# Mutating a nanobody against a response regulator receiver protein

Target, a response regulator receiver protein from Methanomicrobiaceae: MALILIVDDSQFQRTTISSILKKSGHEVIPAKGGVEGIELAIEKKPDLIILDLLMPEFDGFEVLKELKRKSVDIPVLIASADIQDTSHDLCMELGAADFINKPINHDKLTTAINRILGSRD

Starting nanobody binder, numbered sequentially rather than by an antibody scheme: QVQLQESGGGLVQAGGSLRLSCAASGNLSSNSVSGWYRQAPGKEREFVAGIRRTITAYADSVKGRFTISRDNAKNTVYLQMNSLKPEDTAVYYCAAYDYDVGQYYWGQGTQVTVSS

The two are predicted to dock like this:
Amino acid sequence: MALILIVDDSQFQRTTISSILKKSGHEVIPAKGGVEGIELAIEKKPDLIILDLLMPEFDGFEVLKELKRKSVDIPVLIASADIQDTSHDLCMELGAADFINKPINHDKLTTAINRILGSRD
Amino acid sequence: QVQLQESGGGLVQAGGSLRLSCAASGNLSSNSVSGWYRQAPGKEREFVAGIRRTITAYADSVKGRFTISRDNAKNTVYLQMNSLKPEDTAVYYCAAYDYDVGQYYWGQGTQVTVSS
């Protein structure tokens, strides 16, 4: 069981991802945007952040940079509708732990989480 | 239709500097991500630097020596390369993904040769 922060401006995505994670025995904290996501990451210290890449105003690239600047050592799983080489490479250089394509399903999400949290053993 | 054209490559002595330009021949949106890649003979293409708005990141091998920047008014991305080393010798490619259009663009490359 892990405490997982979901940062996504879509209520549908937050609800969908939360349902999958709760059925897998995880606790979930939702955030509606990047600023709230950073605040909750610092306050609640989750075991994993699932971060939407494209959000209005303060997007996933900016969240990654700010978490690194603040020395927040929480693995970040990036979720995006389009994984292109340049976006992927920039996110990984900014410190992302992994990258998955939307739409998110149970198998994709479970596999990615287990890889990230298992590697922390 | 956007096309990317690199320029500014050439032959330079070790320790020297070059500035690469990547001009877009269309309306590349500010809602895009751009990057520079390089491929040396017999090696895999590798990421050099990327930029999204004001967010930048660099491969470890170039940190502190290379600077990526973007001029949205000119639809141009730059790579300032300082303190060049022979291992920086490669064909340098620019790439961009435009999130507003959903299109990925790739330049034809420019040769950089660093002699010792």
């Amino acid at each position: 069981m892990a405490l997982i922060l979901i940062v996504d401006d879509s209520q549908f995505q937050r609800t969908t991802i939360s349902s999958i994670l709760k059925k897998s025995g995880h606790e979930v904290i939702p955030a509606k945007g990047g600023v709230e996501g950073i605040e909750l990451a610092i306050e609640k210290k989750p075991d994993l952040i699932i971060l939407d890449l494209l959000m209005p105003e303060f997007d996933g690239f900016e969240v990654l940079k700010e978490l690194k600047r603040k020395s927040v050592d929480i693995p970040v799983l990036i979720a995006s509708a389009d994984i292109q080489d340049t976006s992927h490479d920039l996110c990984m250089e900014l410190g992302a732990a992994d990258f998955i394509n939307k739409p998110i399903n149970h198998d994709k999400l479970t596999t990615a989480i287990n890889r990230i949290l298992g590697s922390r053993d | 239709q956007v096309q990317l054209q690199e320029s500014g490559g050439g032959l330079v002595q070790a320790g020297g500097s070059l500035r690469l330009s990547c001009a877009a021949s269309g309306n590349l949106s500010s809602n895009s991500v751009s990057g520079w890649y390089r491929q040396a003979p017999g090696k895999e293409r590798e990421f050099v630097a990327g930029i999204r708005r004001t967010i930048t990141a660099y491969a470890d091998s170039v940190k502190g020596r290379f600077t990526i920047s973007r001029d949205n008014a000119k639809n141009t991305v730059y790579l300032q390369m300082n303190s060049l080393k022979p291992e920086d010798t490669a064909v340098y490619y620019c790439a961009a993904y435009d999130y507003d259009v959903g299109q990925y663009y790739w330049g034809q490359g420019t040769q950089v040769t660093v002699s010792s």

All structures and binding effects described here are computed predictions, not measurements.

## 1. V33L

The starting design is the first baseline. Its V33, in CDR1, rests against T86 and S87 on a target helix. What happens when it becomes leucine?

Prediction: The mutant scores far below the baseline and cannot be placed reliably on the target. Leucine is also hydrophobic but reaches farther, so the likely problem is lack of room.

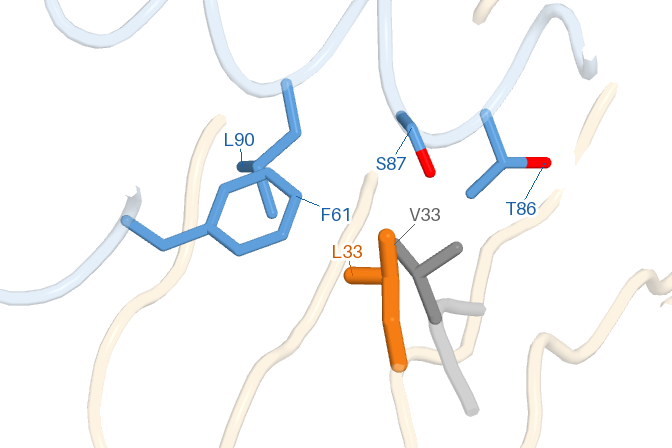
V33L beside target F61, T86, S87 and L90, with the old side chain gray, the new one orange and target residues blue. Only one of the repeated predictions is pictured each time, with dashes for its possible hydrogen bonds; a bond that most other predictions lack is treated as absent in the text.

## 2. I55L and Y58L

In the binder's CDR2, I55 lies against target E62, K65 and L94, while Y58 grazes target E93. How does leucine fare at both positions?

Prediction: This pair scores below the baseline. L55 keeps its neighbors and adds target F61, and L58 still grazes E93. These contacts do not explain the drop, and either mutation could be responsible.

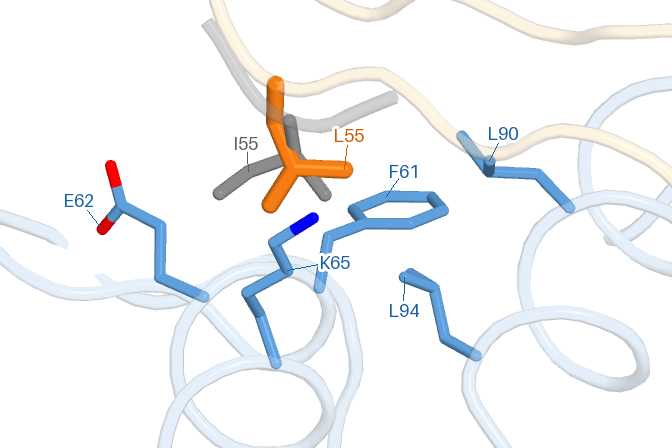
I55L among target F61, E62, K65, L90 and L94.

## 3. R52L

Binder R52, in CDR2, forms a salt bridge with target D59 and leans on target F61. What does leucine do in its place?

Prediction: The design falls far below the baseline, and no dependable binding arrangement emerges. Leucine could suit an aromatic neighbor but cannot pair with aspartate, which suggests that arginine's charge and reach matter here.

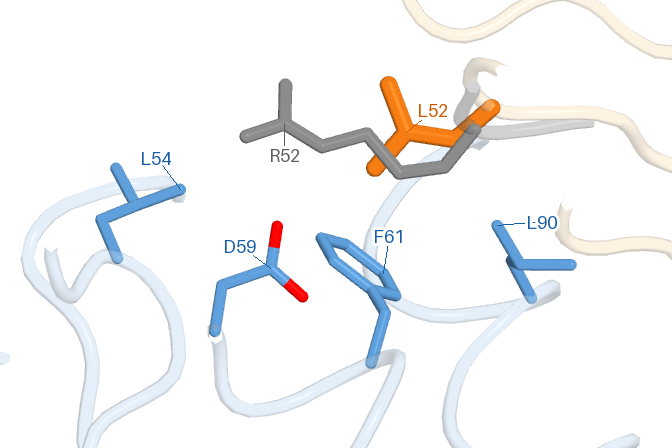
R52L with target L54, D59, F61 and L90.

## 4. Y97R

Binder Y97, in CDR3, hydrogen-bonds to target D82 and lies against both it and target Q84. How does arginine compare?

Prediction: Y97R scores above the baseline and is carried forward. R97 forms a salt bridge with D82, and binder V33 gains contact with target F61. A positive side chain probably complements this acidic target loop better than a neutral hydroxyl does.

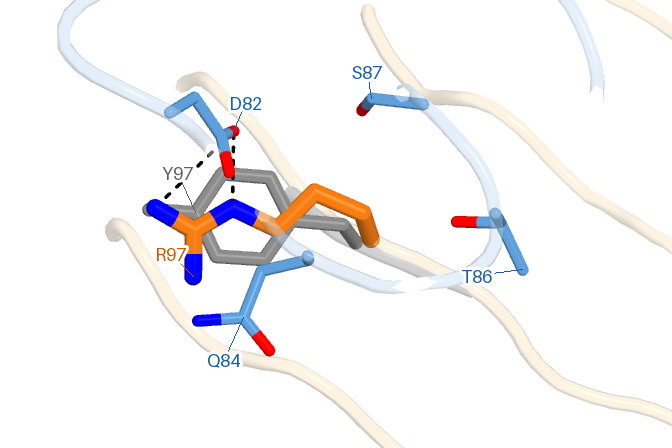
Y97R beside target D82, Q84, T86 and S87.

## 5. V33H

In the new baseline, binder V33 touches target F61 and T86. What follows from putting histidine at this CDR1 position?

Prediction: The result is far below the baseline. H33 hydrogen-bonds to target T86, including its backbone, and contacts S87 and L90 but not F61. Binder Y99 also gains a hydrogen bond to target D82. New bonds evidently do not guarantee a gain. Together with V33L, this suggests that the site favors a small side chain.

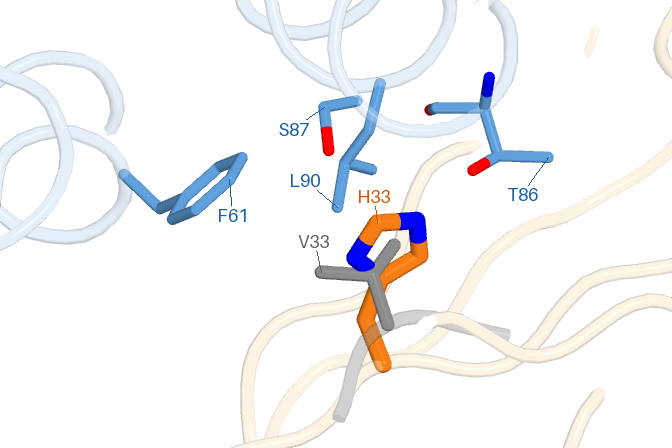
V33H with target F61, T86, S87 and L90.

## 6. A57N and A95Q

Binder A57, in CDR2, sits against target E93 and L94, and binder A95, in CDR3, just reaches target T86. What if both alanines become amides?

Prediction: The mutant scores far below the baseline, with its position on the target unresolved. Larger polar groups may crowd the helix or be buried without partners, though the two effects cannot be separated.

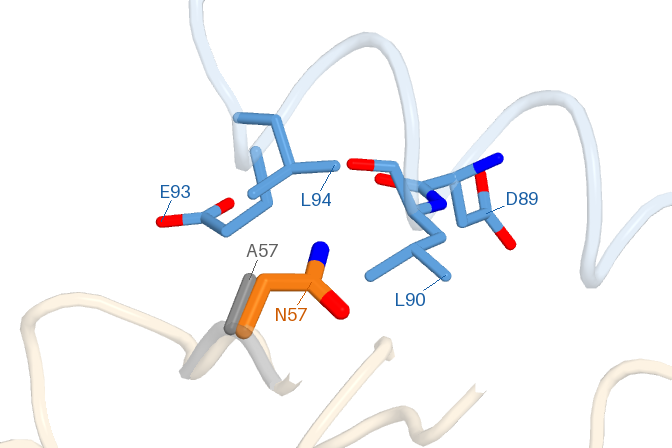
A57N laid onto the earlier design's pose, with target D89, L90, E93 and L94.

## 7. A59V and A95T

Binder A59, in CDR2, has only glancing contact with target E93, as binder A95 does with target T86. How do valine and threonine fare?

Prediction: Together they score above the baseline, and both join Y97R in the new one. V59 remains marginal to E93, while T95 hydrogen-bonds to T86. A hydroxyl that finds a partner with little added bulk is a plausible reason, but neither mutation is tested alone.

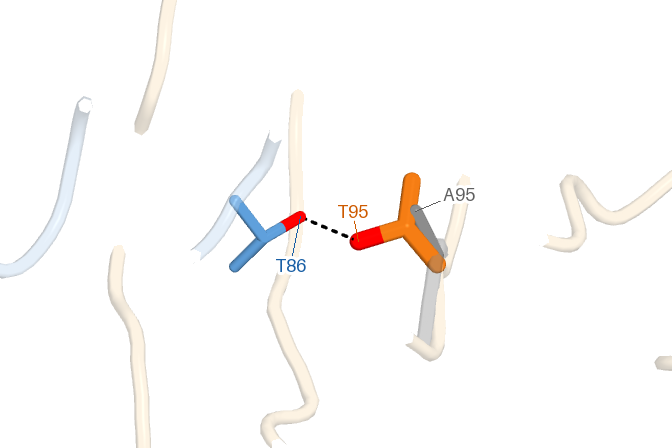
A95T next to target T86.

## 8. R52D and T56L

Binder R52 pairs with target D59 and contacts F61. Nearby in CDR2, T56 skims target K65, L90 and L94. What do aspartate at 52 and leucine at 56 bring?

Prediction: This mutant lands far below the baseline. The binder docks differently, with D52 against target F12 and L56 brushing the same residue. Aspartate would probably repel D59 at the original site. That fits the result for R52L, although T56L may contribute.

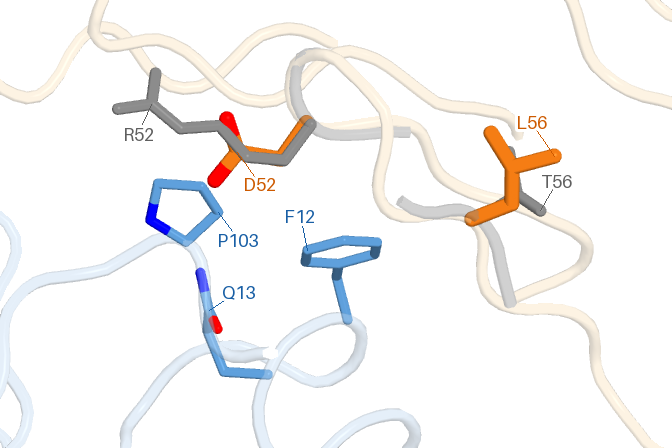
R52D and T56L near target F12, Q13 and P103, with the old binder laid onto the new pose.

## 9. I55L

Binder I55 contacts E62, K65 and L94 on the target's helices. What does leucine do here when binder Y58 is left alone?

Prediction: On its own, I55L scores below the baseline. L55 keeps target K65 and L94 but trades E62 for F61. The two side chains are isomers, so the preference probably reflects shape, with isoleucine's branching fitting better. Mutant 2 agrees with this reading.

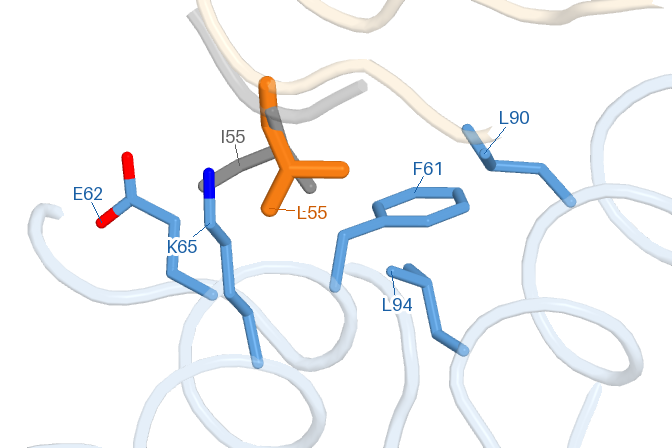
I55L with target F61, E62, K65, L90 and L94.

## 10. Y99P

Binder Y99, in CDR3, nestles against target L54, F61 and D82 and hydrogen-bonds to target S87. What is the effect of proline?

Prediction: Proline puts the design far below the baseline. P99 makes only faint contact with L54 and D82, and binder Y104 loses a hydrogen bond to target T86. Removing the aromatic ring and hydroxyl likely leaves a gap, and proline's restricted backbone may also reshape the loop.

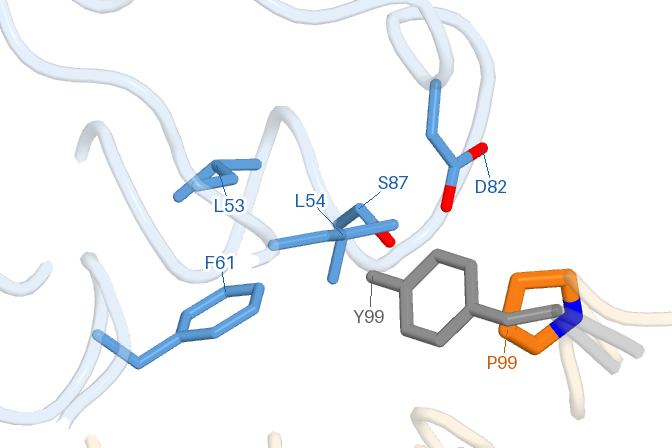
Y99P among target L53, L54, F61, D82 and S87.

## 11. V59I and T95D

Binder V59 lightly touches target E93, and binder T95 hydrogen-bonds to target T86. How do isoleucine and aspartate compare?

Prediction: The pair scores far below the baseline. I59 stays peripheral and D95 still bonds to T86, but binder Y104 loses its hydrogen bonds to that residue, including the one to its backbone. A negative charge near this acidic target surface may unsettle CDR3, though V59I could share responsibility.

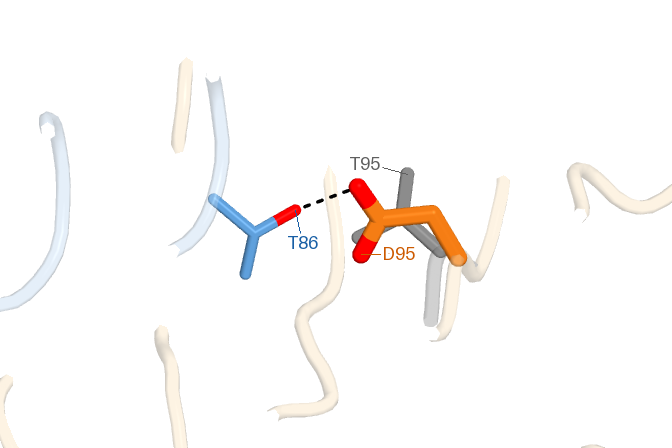
T95D next to target T86.

## 12. G35N

Binder G35, in CDR1, has no side chain and only slight contact with target T86. What happens with asparagine there?

Prediction: G35N comes in far below the baseline. The binder adopts another orientation, in which N35 hydrogen-bonds to the backbone of target M1. The original arrangement probably has no space for the added side chain.

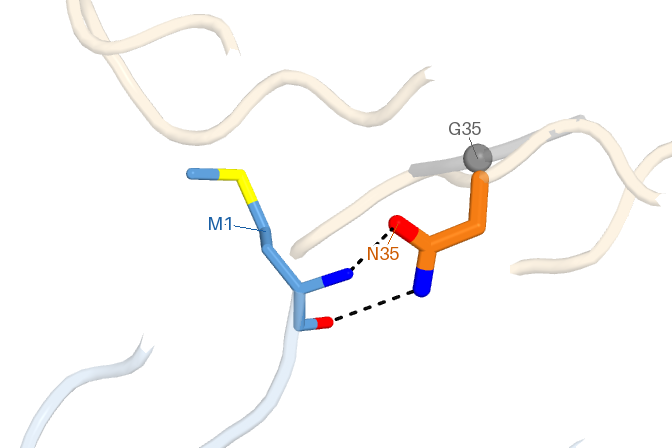
G35N near target M1, with the old binder laid onto the new pose.

## 13. G35R and T56K

Binder G35 just meets target T86, while binder T56 brushes target K65, L90 and L94. What comes of placing positive charges at both positions?

Prediction: The mutant scores far below the baseline and has no well-defined placement. Crowding at 35 would fit the G35N result, and K56 may also repel target K65. Positive charge alone seems insufficient, even against a largely acidic site.

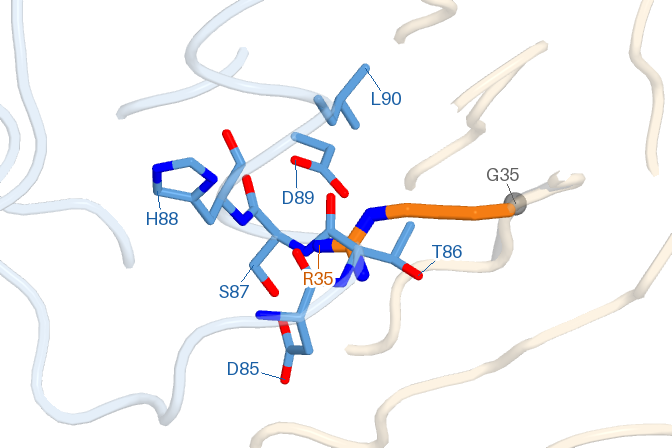
G35R laid onto the earlier design's pose, with target D85, T86, S87, H88, D89 and L90.

## 14. A57L

The methyl group of binder A57 meets target E93 and L94. How does the larger, hydrophobic leucine fare in this part of CDR2?

Prediction: Leucine leaves the design far below the baseline, and the modelled complex is uncertain. Alanine probably fills the available space already. The same size limit could explain mutant 6, which carries asparagine here.

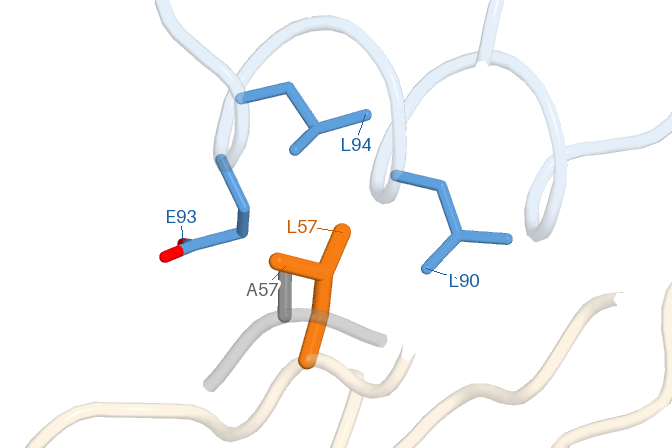
A57L beside target L90, E93 and L94.

## 15. G50V and R97Y

Binder G50, in CDR2, grazes target L90. In the current baseline, binder R97 forms salt bridges with target D82 and D85. What if G50 becomes valine while R97 reverts to tyrosine?

Prediction: This combination scores far below the baseline, without a trustworthy docking geometry. Tyrosine cannot form those salt bridges, but the starting design accommodates it. Crowding by V50 may therefore add to the cost, although that mutation is not tested alone.

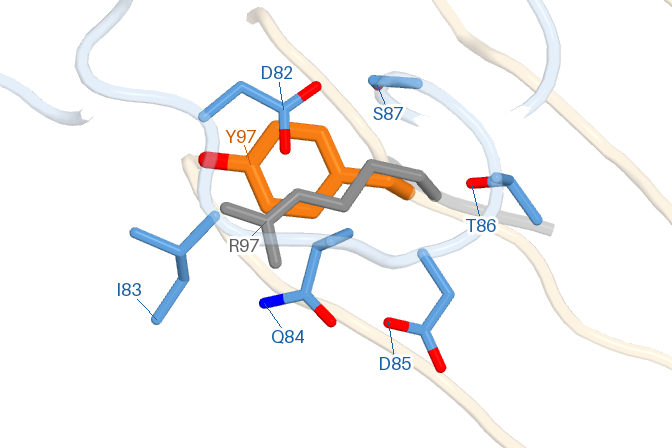
R97Y with target D82, I83, Q84, D85, T86 and S87.

## 16. Y58R and Y99T

Binder Y58 makes marginal contact with target E93. Binder Y99 lies against target L54, F61 and D82 and bonds to S87. What happens when these tyrosines become arginine and threonine?

Prediction: The design drops far below the baseline. R58 hardly engages E93, and T99 has no consistent target contact. Binder R97 loses its contact and salt bridge with target D85, while both it and binder Y104 now touch target Q84. As with Y99P, loss of the large ring is a likely cause, though Y58R may play a part.

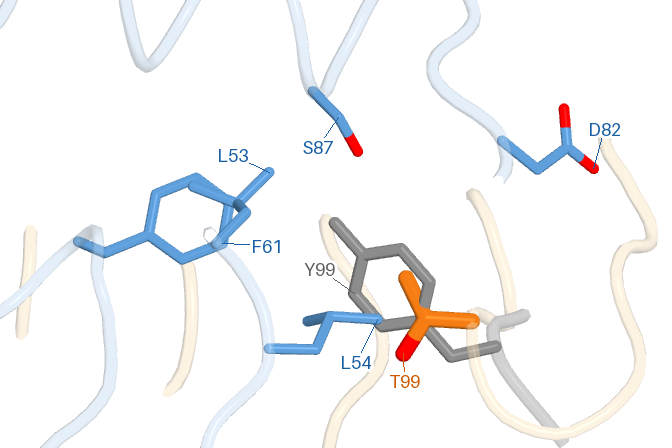
Y99T among target L53, L54, F61, D82 and S87.

## The best design and what the target favors

The best design carries A59V, A95T and Y97R. It scores far above the starting nanobody, and its interface is predicted with confidence.

Final sequence: QVQLQESGGGLVQAGGSLRLSCAASGNLSSNSVSGWYRQAPGKEREFVAGIRRTITAYVDSVKGRFTISRDNAKNTVYLQMNSLKPEDTAVYYCTARDYDVGQYYWGQGTQVTVSS

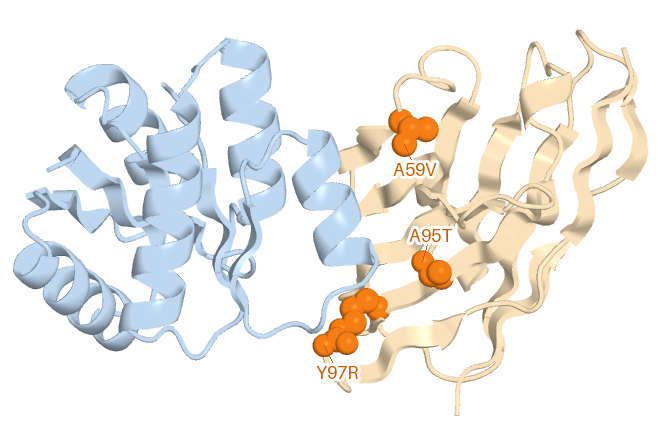
The whole final complex, with the target pale blue, the binder pale orange and side chains that differ from the start as orange spheres.

The predictions favor positive side chains facing the target's acidic loops. Binder R52 and R53 pair with target D59, and binder R97 pairs with target D82 and D85.

They also favor a large aromatic side chain at binder 99, where tyrosine covers target L54 and F61 and bonds to S87. Binder T95 and Y104 supply hydrogen bonds to target T86. In the binder's framework, Y37 bonds to target D89, and F47 rests on target D89 and E93. The roles of Y37, F47, R53 and Y104 are inferred from contacts alone. Binder D60 and K63 remain near like charges, target E93 and K68 respectively, at an untested cost.

Against the target's helices, the predictions favor a close fit: valine at binder 33, glycine at 35 and possibly 50, isoleucine at 55 and alanine at 57. They argue against adding bulk at the small positions, removing the positive charge at 52 or the aromatic ring at 99, and, less certainly, placing an acidic side chain at 95.